# Exploring a minibinder's interface with a cell wall-binding protein

The target is a cell wall-binding protein from Pseudomonadaceae.

Target sequence: MYKYSRNMLPVVAALALIACSSGPSESDIQALLEAQVTQTNSMLKGMVGSDMASDMQAKIHEVTLHGCDEIRDATYRCDVEVDLSMPMAGRTTTRSSMTLTQTEAGWAATR

Starting binder: SARIQRILNDTEDMKNMLQQDEGINVIVKIAIAYYLIKLVKKLIKDPETTPDQLKAAKKLLAKLKKFKDELYAEAARQQ

Every structure and binding outcome here comes from computation, with no experimental measurement behind it.

## 1. Y72F

Q: What does Y72F do in the binder's third helix?

A: Predicted binding stays about level, so the starting design remains the incumbent, the best so far. Y72 only grazes target M86, and without the hydroxyl, F72 has no lasting contact. There seems to be little at stake here.

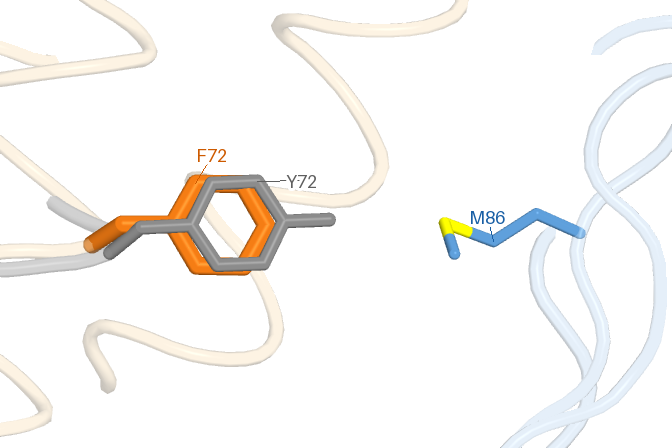
Y72F beside target M86, with the old side chain gray, the new one orange and target residues blue. Here and below, any dashes link polar atoms that lie close in one sampled model; the text counts only contacts that most of the models share.

## 2. D10W

Q: How does D10W fare in the first helix?

A: It is predicted to bind worse and is dropped. D10 rests against target M47, but the model cannot place the tryptophan design with confidence. The bulky indole may be hard to accommodate, though there are no reliable new contacts to confirm that.

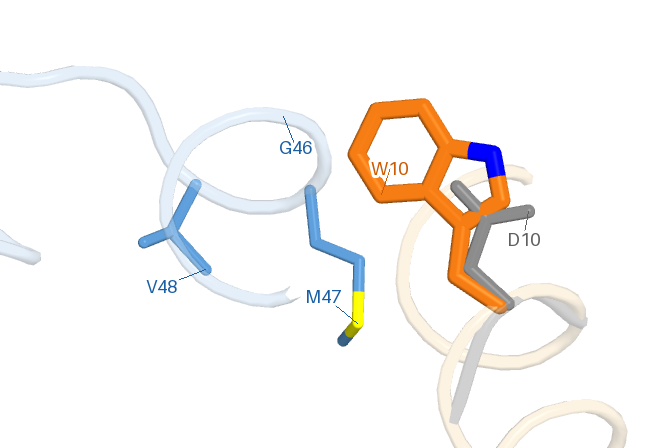
D10W laid onto the incumbent's pose, near target G46, M47 and V48.

## 3. A31T

Q: What follows from A31T in the second helix?

A: The design ranks about the same, and A31 stays. Alanine touches target M86, while the larger threonine also reaches L84. Binder I30 loses its own contact with M86, so the gain and loss may cancel.

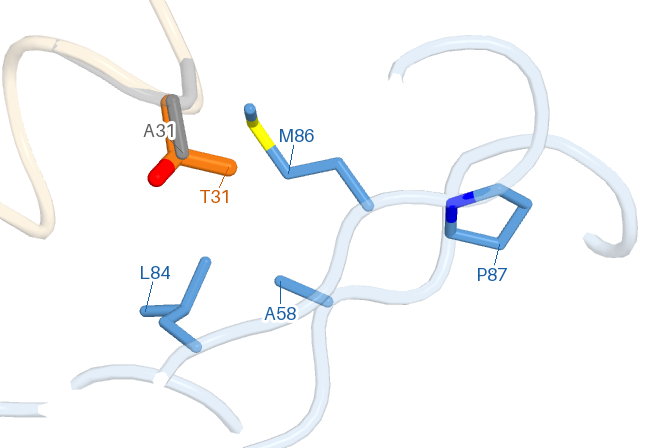
A31T among target A58, L84, M86 and P87.

## 4. E22Y

Q: How does E22Y affect the loop between the first two helices?

A: Expected binding hardly moves, so E22 is kept. Glutamate forms a salt bridge with target R111. Tyrosine gives up that charge pairing but still lies against the arginine, which may compensate.

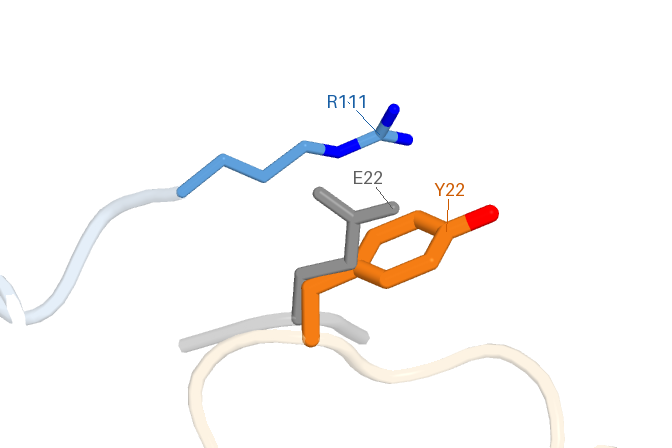
E22Y next to target R111.

## 5. K38Y

Q: What happens with K38Y in the second helix?

A: This change is predicted to boost binding, and the design becomes the incumbent. Both side chains contact target M56 and M88, but an aromatic ring plausibly suits these greasy, sulfur-containing residues better than a flexible, charged lysine. Elsewhere, binder I27 gains contact with target R95, and binder I24 loses target Q36.

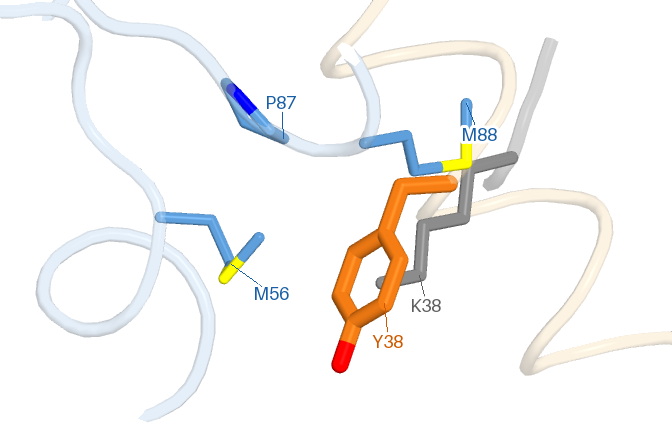
K38Y with target M56, P87 and M88.

## 6. Y38E

Q: What about Y38E at the same position?

A: The result is expected to be a weaker binder, so Y38 stays. Glutamate keeps target M88 but loses M56, while binder I27 and Y35 let go of target R95 and P87, respectively. A short, charged side chain probably covers this nonpolar patch poorly.

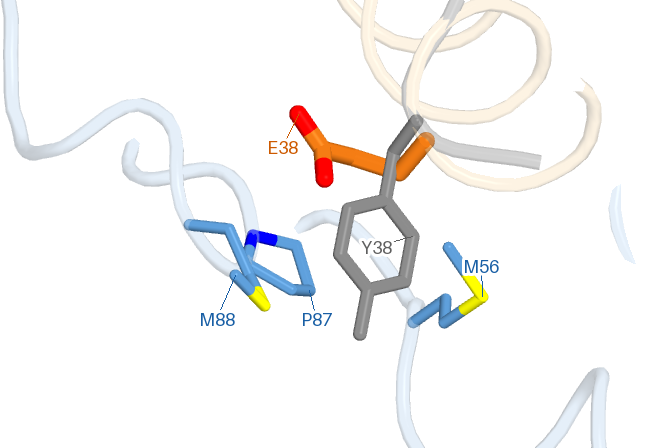
Y38E facing target M56, P87 and M88.

## 7. L39I

Q: Where does L39I, one residue along the helix, rank?

A: It comes out about even with the incumbent and is set aside. Leucine touches target V48 and M52, whereas isoleucine touches V48 and M56. Moving the branch trades one methionine for another, apparently a fair exchange.

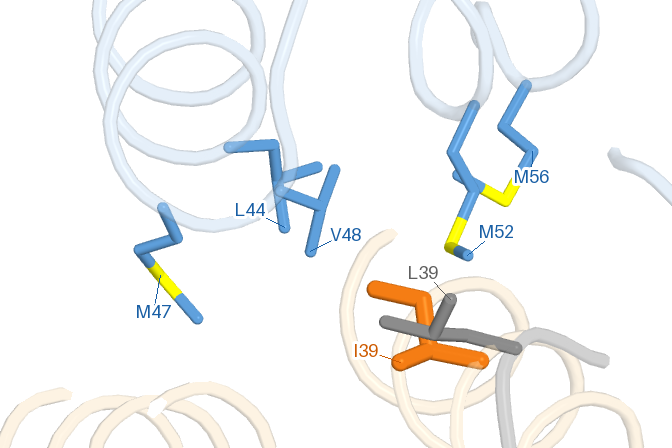
L39I near target V48, M52 and M56.

## 8. Y35Q

Q: What does Y35Q do in the second helix?

A: The design is predicted to bind far better and takes over as incumbent. Tyrosine leans on target L44, M56 and P87. Glutamine keeps L44 and P87 while hydrogen bonding to target N41 and the backbone of M56. Its amide likely satisfies polar groups tucked among the hydrophobic ones.

The surroundings shift too. Binder Y38 gains target D55 and P87, and binder L39 gains target M56, although binder M14 and M17 lose contacts along the target helix bearing M43, L44 and M47.

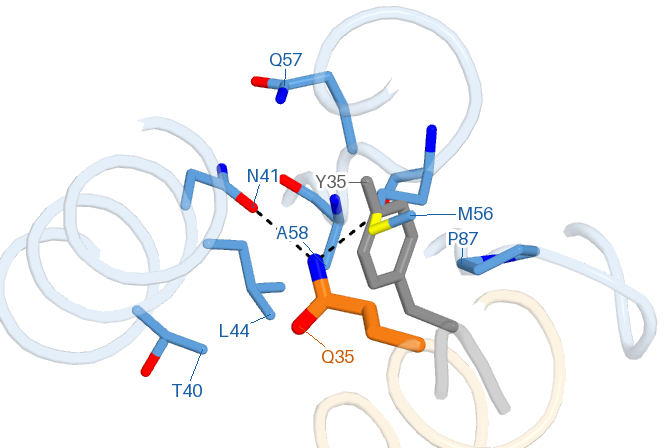
Y35Q among target N41, L44, M56 and P87.

## 9. G23T, I27A and I32A

Q: How does G23T in the loop fare together with I27A and I32A in the second helix?

A: The combination ranks higher, and all three changes enter the incumbent. T23 keeps glycine's backbone hydrogen bond to target Q36 and adds contact with target A109 and T110. A27 retains target V82 and T94 but gives up R95 and S96, while A32 still meets target T40.

Binder M14, M17 and I24 also regain target L44, M43 and Q36, respectively. Threonine may anchor the loop while the alanines let the helix settle, but no single change can be given the credit.

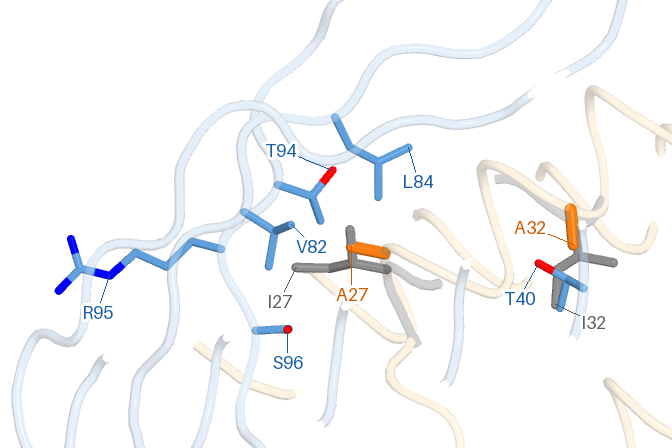
I27A and I32A with target T40, V82, T94, R95 and S96.

## 10. Q78H

Q: What comes of Q78H, near the end of the third helix?

A: By the model, binding is about as likely as before, and Q78 remains. Glutamine sits against target S96 and hydrogen bonds to the backbone of S97, whereas histidine only brushes them. That bond may contribute little.

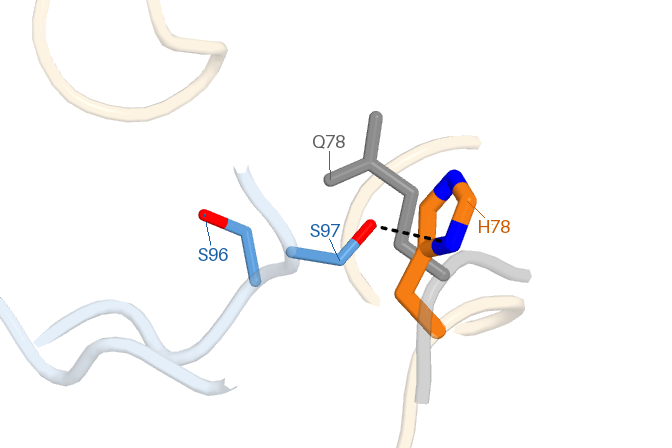
Q78H beside target S96 and S97.

## 11. D21S, I24T and A27T

Q: What happens when D21S and I24T in the loop join A27T in the second helix?

A: The ranking is essentially unchanged, so none is adopted. Position 21 has no stable target contact either way. T24 largely withdraws from target Q36, while T27 adds target L84 to V82 and T94. Target D55 gains a hydrogen bond from binder Y38 and a salt bridge with binder K42. The contacts do not explain why these additions bring no net benefit.

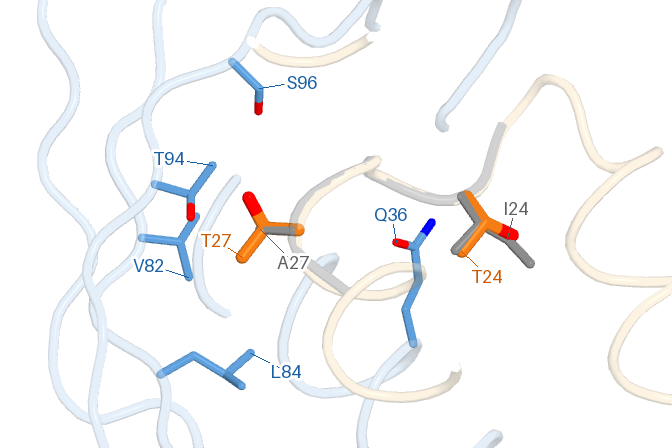
A27T and I24T with target Q36, V82, L84 and T94.

## 12. E22F

Q: How does E22F in the loop compare?

A: It is predicted to bind about equally well, and the incumbent stands. Like tyrosine, phenylalanine loses the salt bridge but stays against target R111. Aromatic faces can interact favorably with arginine, which may explain why both rings are tolerated.

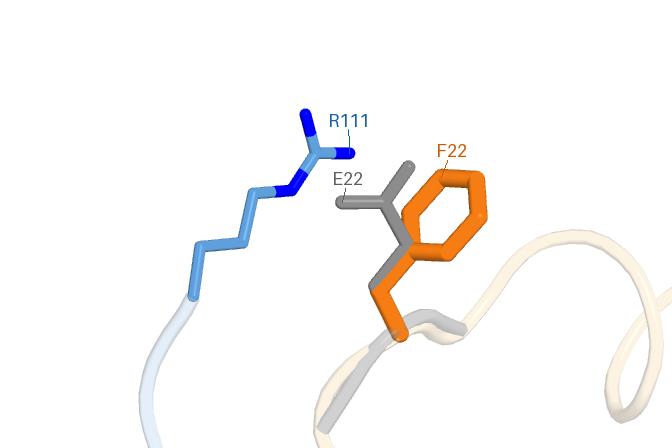
E22F alongside target R111.

## 13. L39V

Q: What is the effect of L39V in the second helix?

A: Modelled binding holds steady, so L39 is retained. The shorter valine keeps target V48 and M56 but loses M52. Binder I7 shifts from target V48 to M47, which binder M14 also picks up, and binder I24 loses target Q36. Position 39 seems to accept several aliphatic shapes.

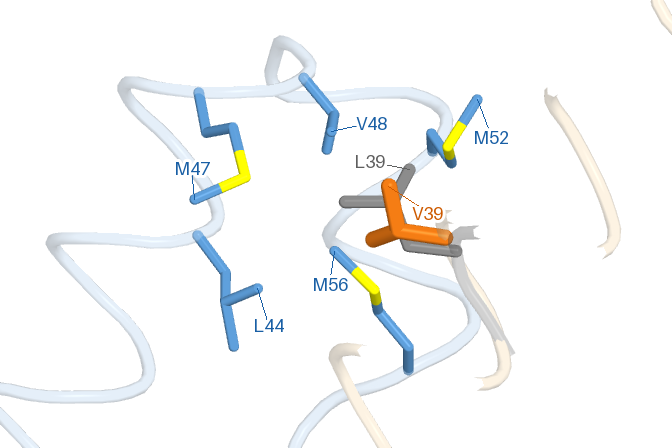
L39V near target M47, V48, M52 and M56.

## 14. N25Q, Y34W and K42S

Q: Where does a design with N25Q in the loop and Y34W and K42S in the second helix land?

A: It ranks alongside the incumbent and is not carried forward. Q25 preserves asparagine's contacts with target L33 and M98 and its hydrogen bonds to Q36 and S96. W34 covers target M86, M88 and A89, just as tyrosine does.

S42 scarcely reaches lysine's partner, target M52. Meanwhile, binder Y38 trades target D55 for M52, and binder L39 loses target M56. Most of the chemistry survives, which may account for the tie.

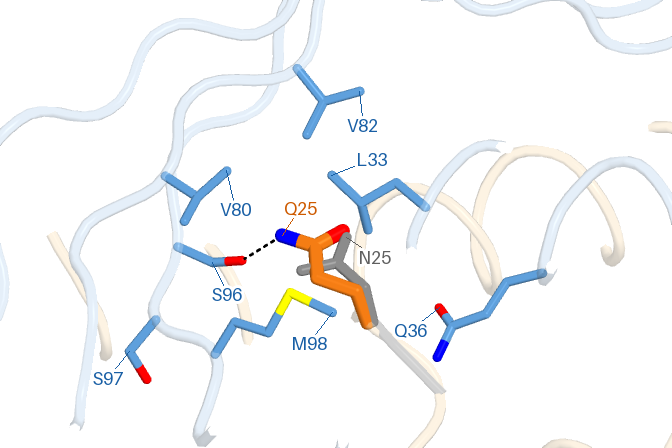
N25Q among target L33, Q36, S96 and M98.

## 15. D10F

Q: What does D10F do in the first helix?

A: Predicted binding is much the same, and D10 stays. Phenylalanine extends beyond target M47 to M43 and L44, but other contacts reshuffle, including the loss of binder A32's contact with target T40. Since this ring is tolerated, tryptophan's lower rank may reflect its particular size or shape.

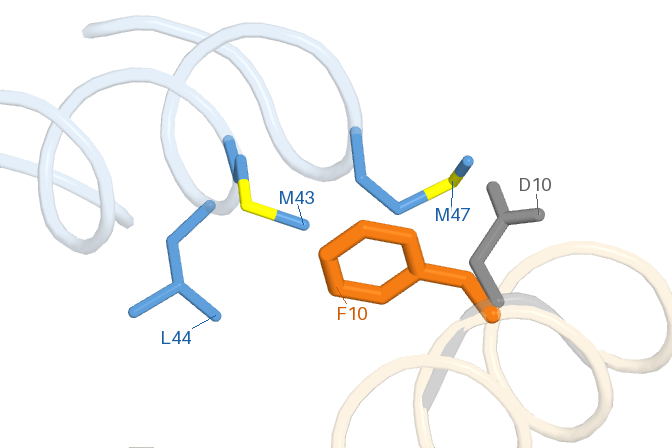
D10F against target M43, L44 and M47.

## 16. V28I

Q: How does V28I fare early in the second helix?

A: It is expected to be neither a stronger nor a weaker binder, so V28 remains. Valine contacts target Q36 and V37, and isoleucine reaches L33 and L84 as well. Why the extra packing goes unrewarded is unclear.

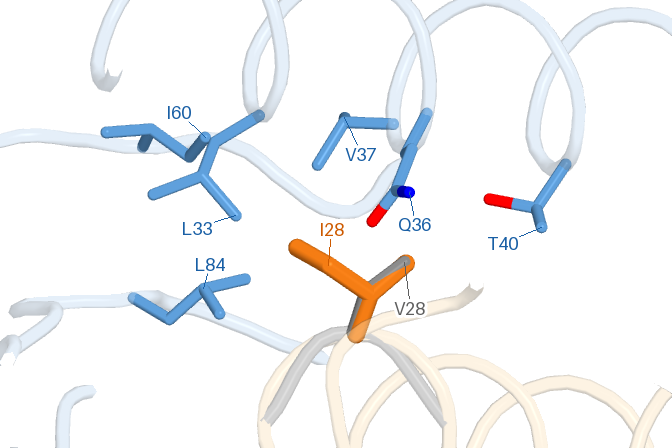
V28I surrounded by target L33, Q36, V37 and L84.

## 17. N9K, I24L and Q78N

Q: What results from combining N9K in the first helix, I24L in the loop and Q78N in the third helix?

A: The design ranks about level, leaving the incumbent in place. Neither residue at position 9 engages the target steadily, and L24 keeps isoleucine's contact with target Q36. The shorter N78 only skims target S96 and S97, again suggesting that glutamine's hydrogen bond is dispensable.

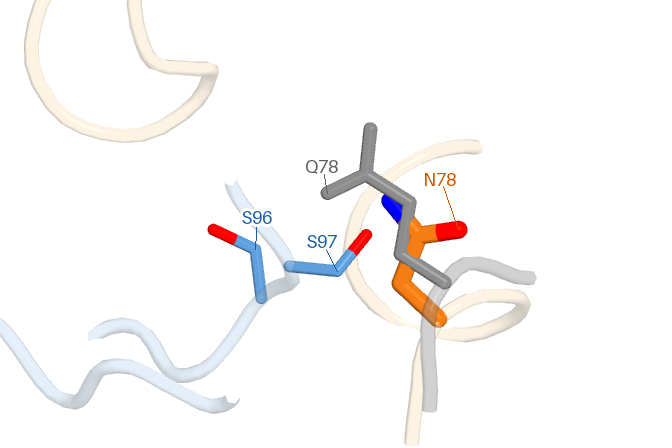
Q78N next to target S96 and S97.

## What this target wants from a binder

The best design overall is design 9, which carries G23T, I27A, I32A, Y35Q and K38Y. It is predicted to bind far better than the start, with a confidently modelled interface.

Final sequence: SARIQRILNDTEDMKNMLQQDETINVAVKIAAAYQLIYLVKKLIKDPETTPDQLKAAKKLLAKLKKFKDELYAEAARQQ

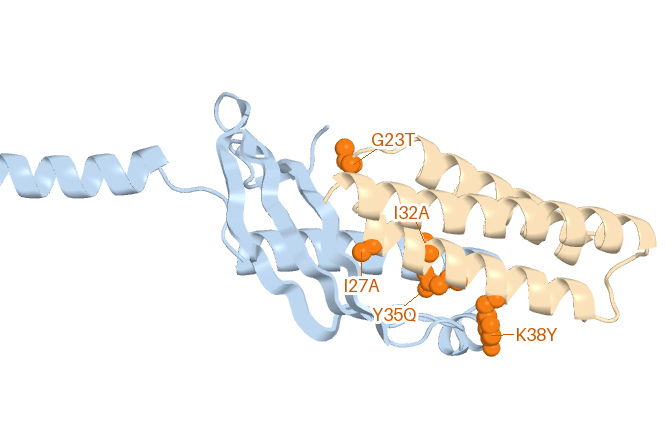
The final complex, with the target pale blue, the binder pale orange and side chains that differ from the start as orange spheres.

The predictions favor a second helix that covers the target's methionine-rich surface while satisfying its polar groups. The clearest preferences are glutamine at binder position 35, bonding to target N41 and the M56 backbone, and tyrosine at 38, against target M56 and M88. An aromatic residue at 34 and an aliphatic one at 39 complete that cover.

Threonine at binder position 23 and alanines at 27 and 32 are favored as a set. The loop also holds target Q36 through backbone hydrogen bonds, with an amide side chain at 25 reaching target S96 and either glutamate or an aromatic ring at 22 meeting target R111.

The predictions argue against tryptophan at binder position 10, tyrosine at 35, and glutamate or lysine at 38. They offer little reward for the extra bulk tried at 28 and 31, or for the changes at 72 and 78.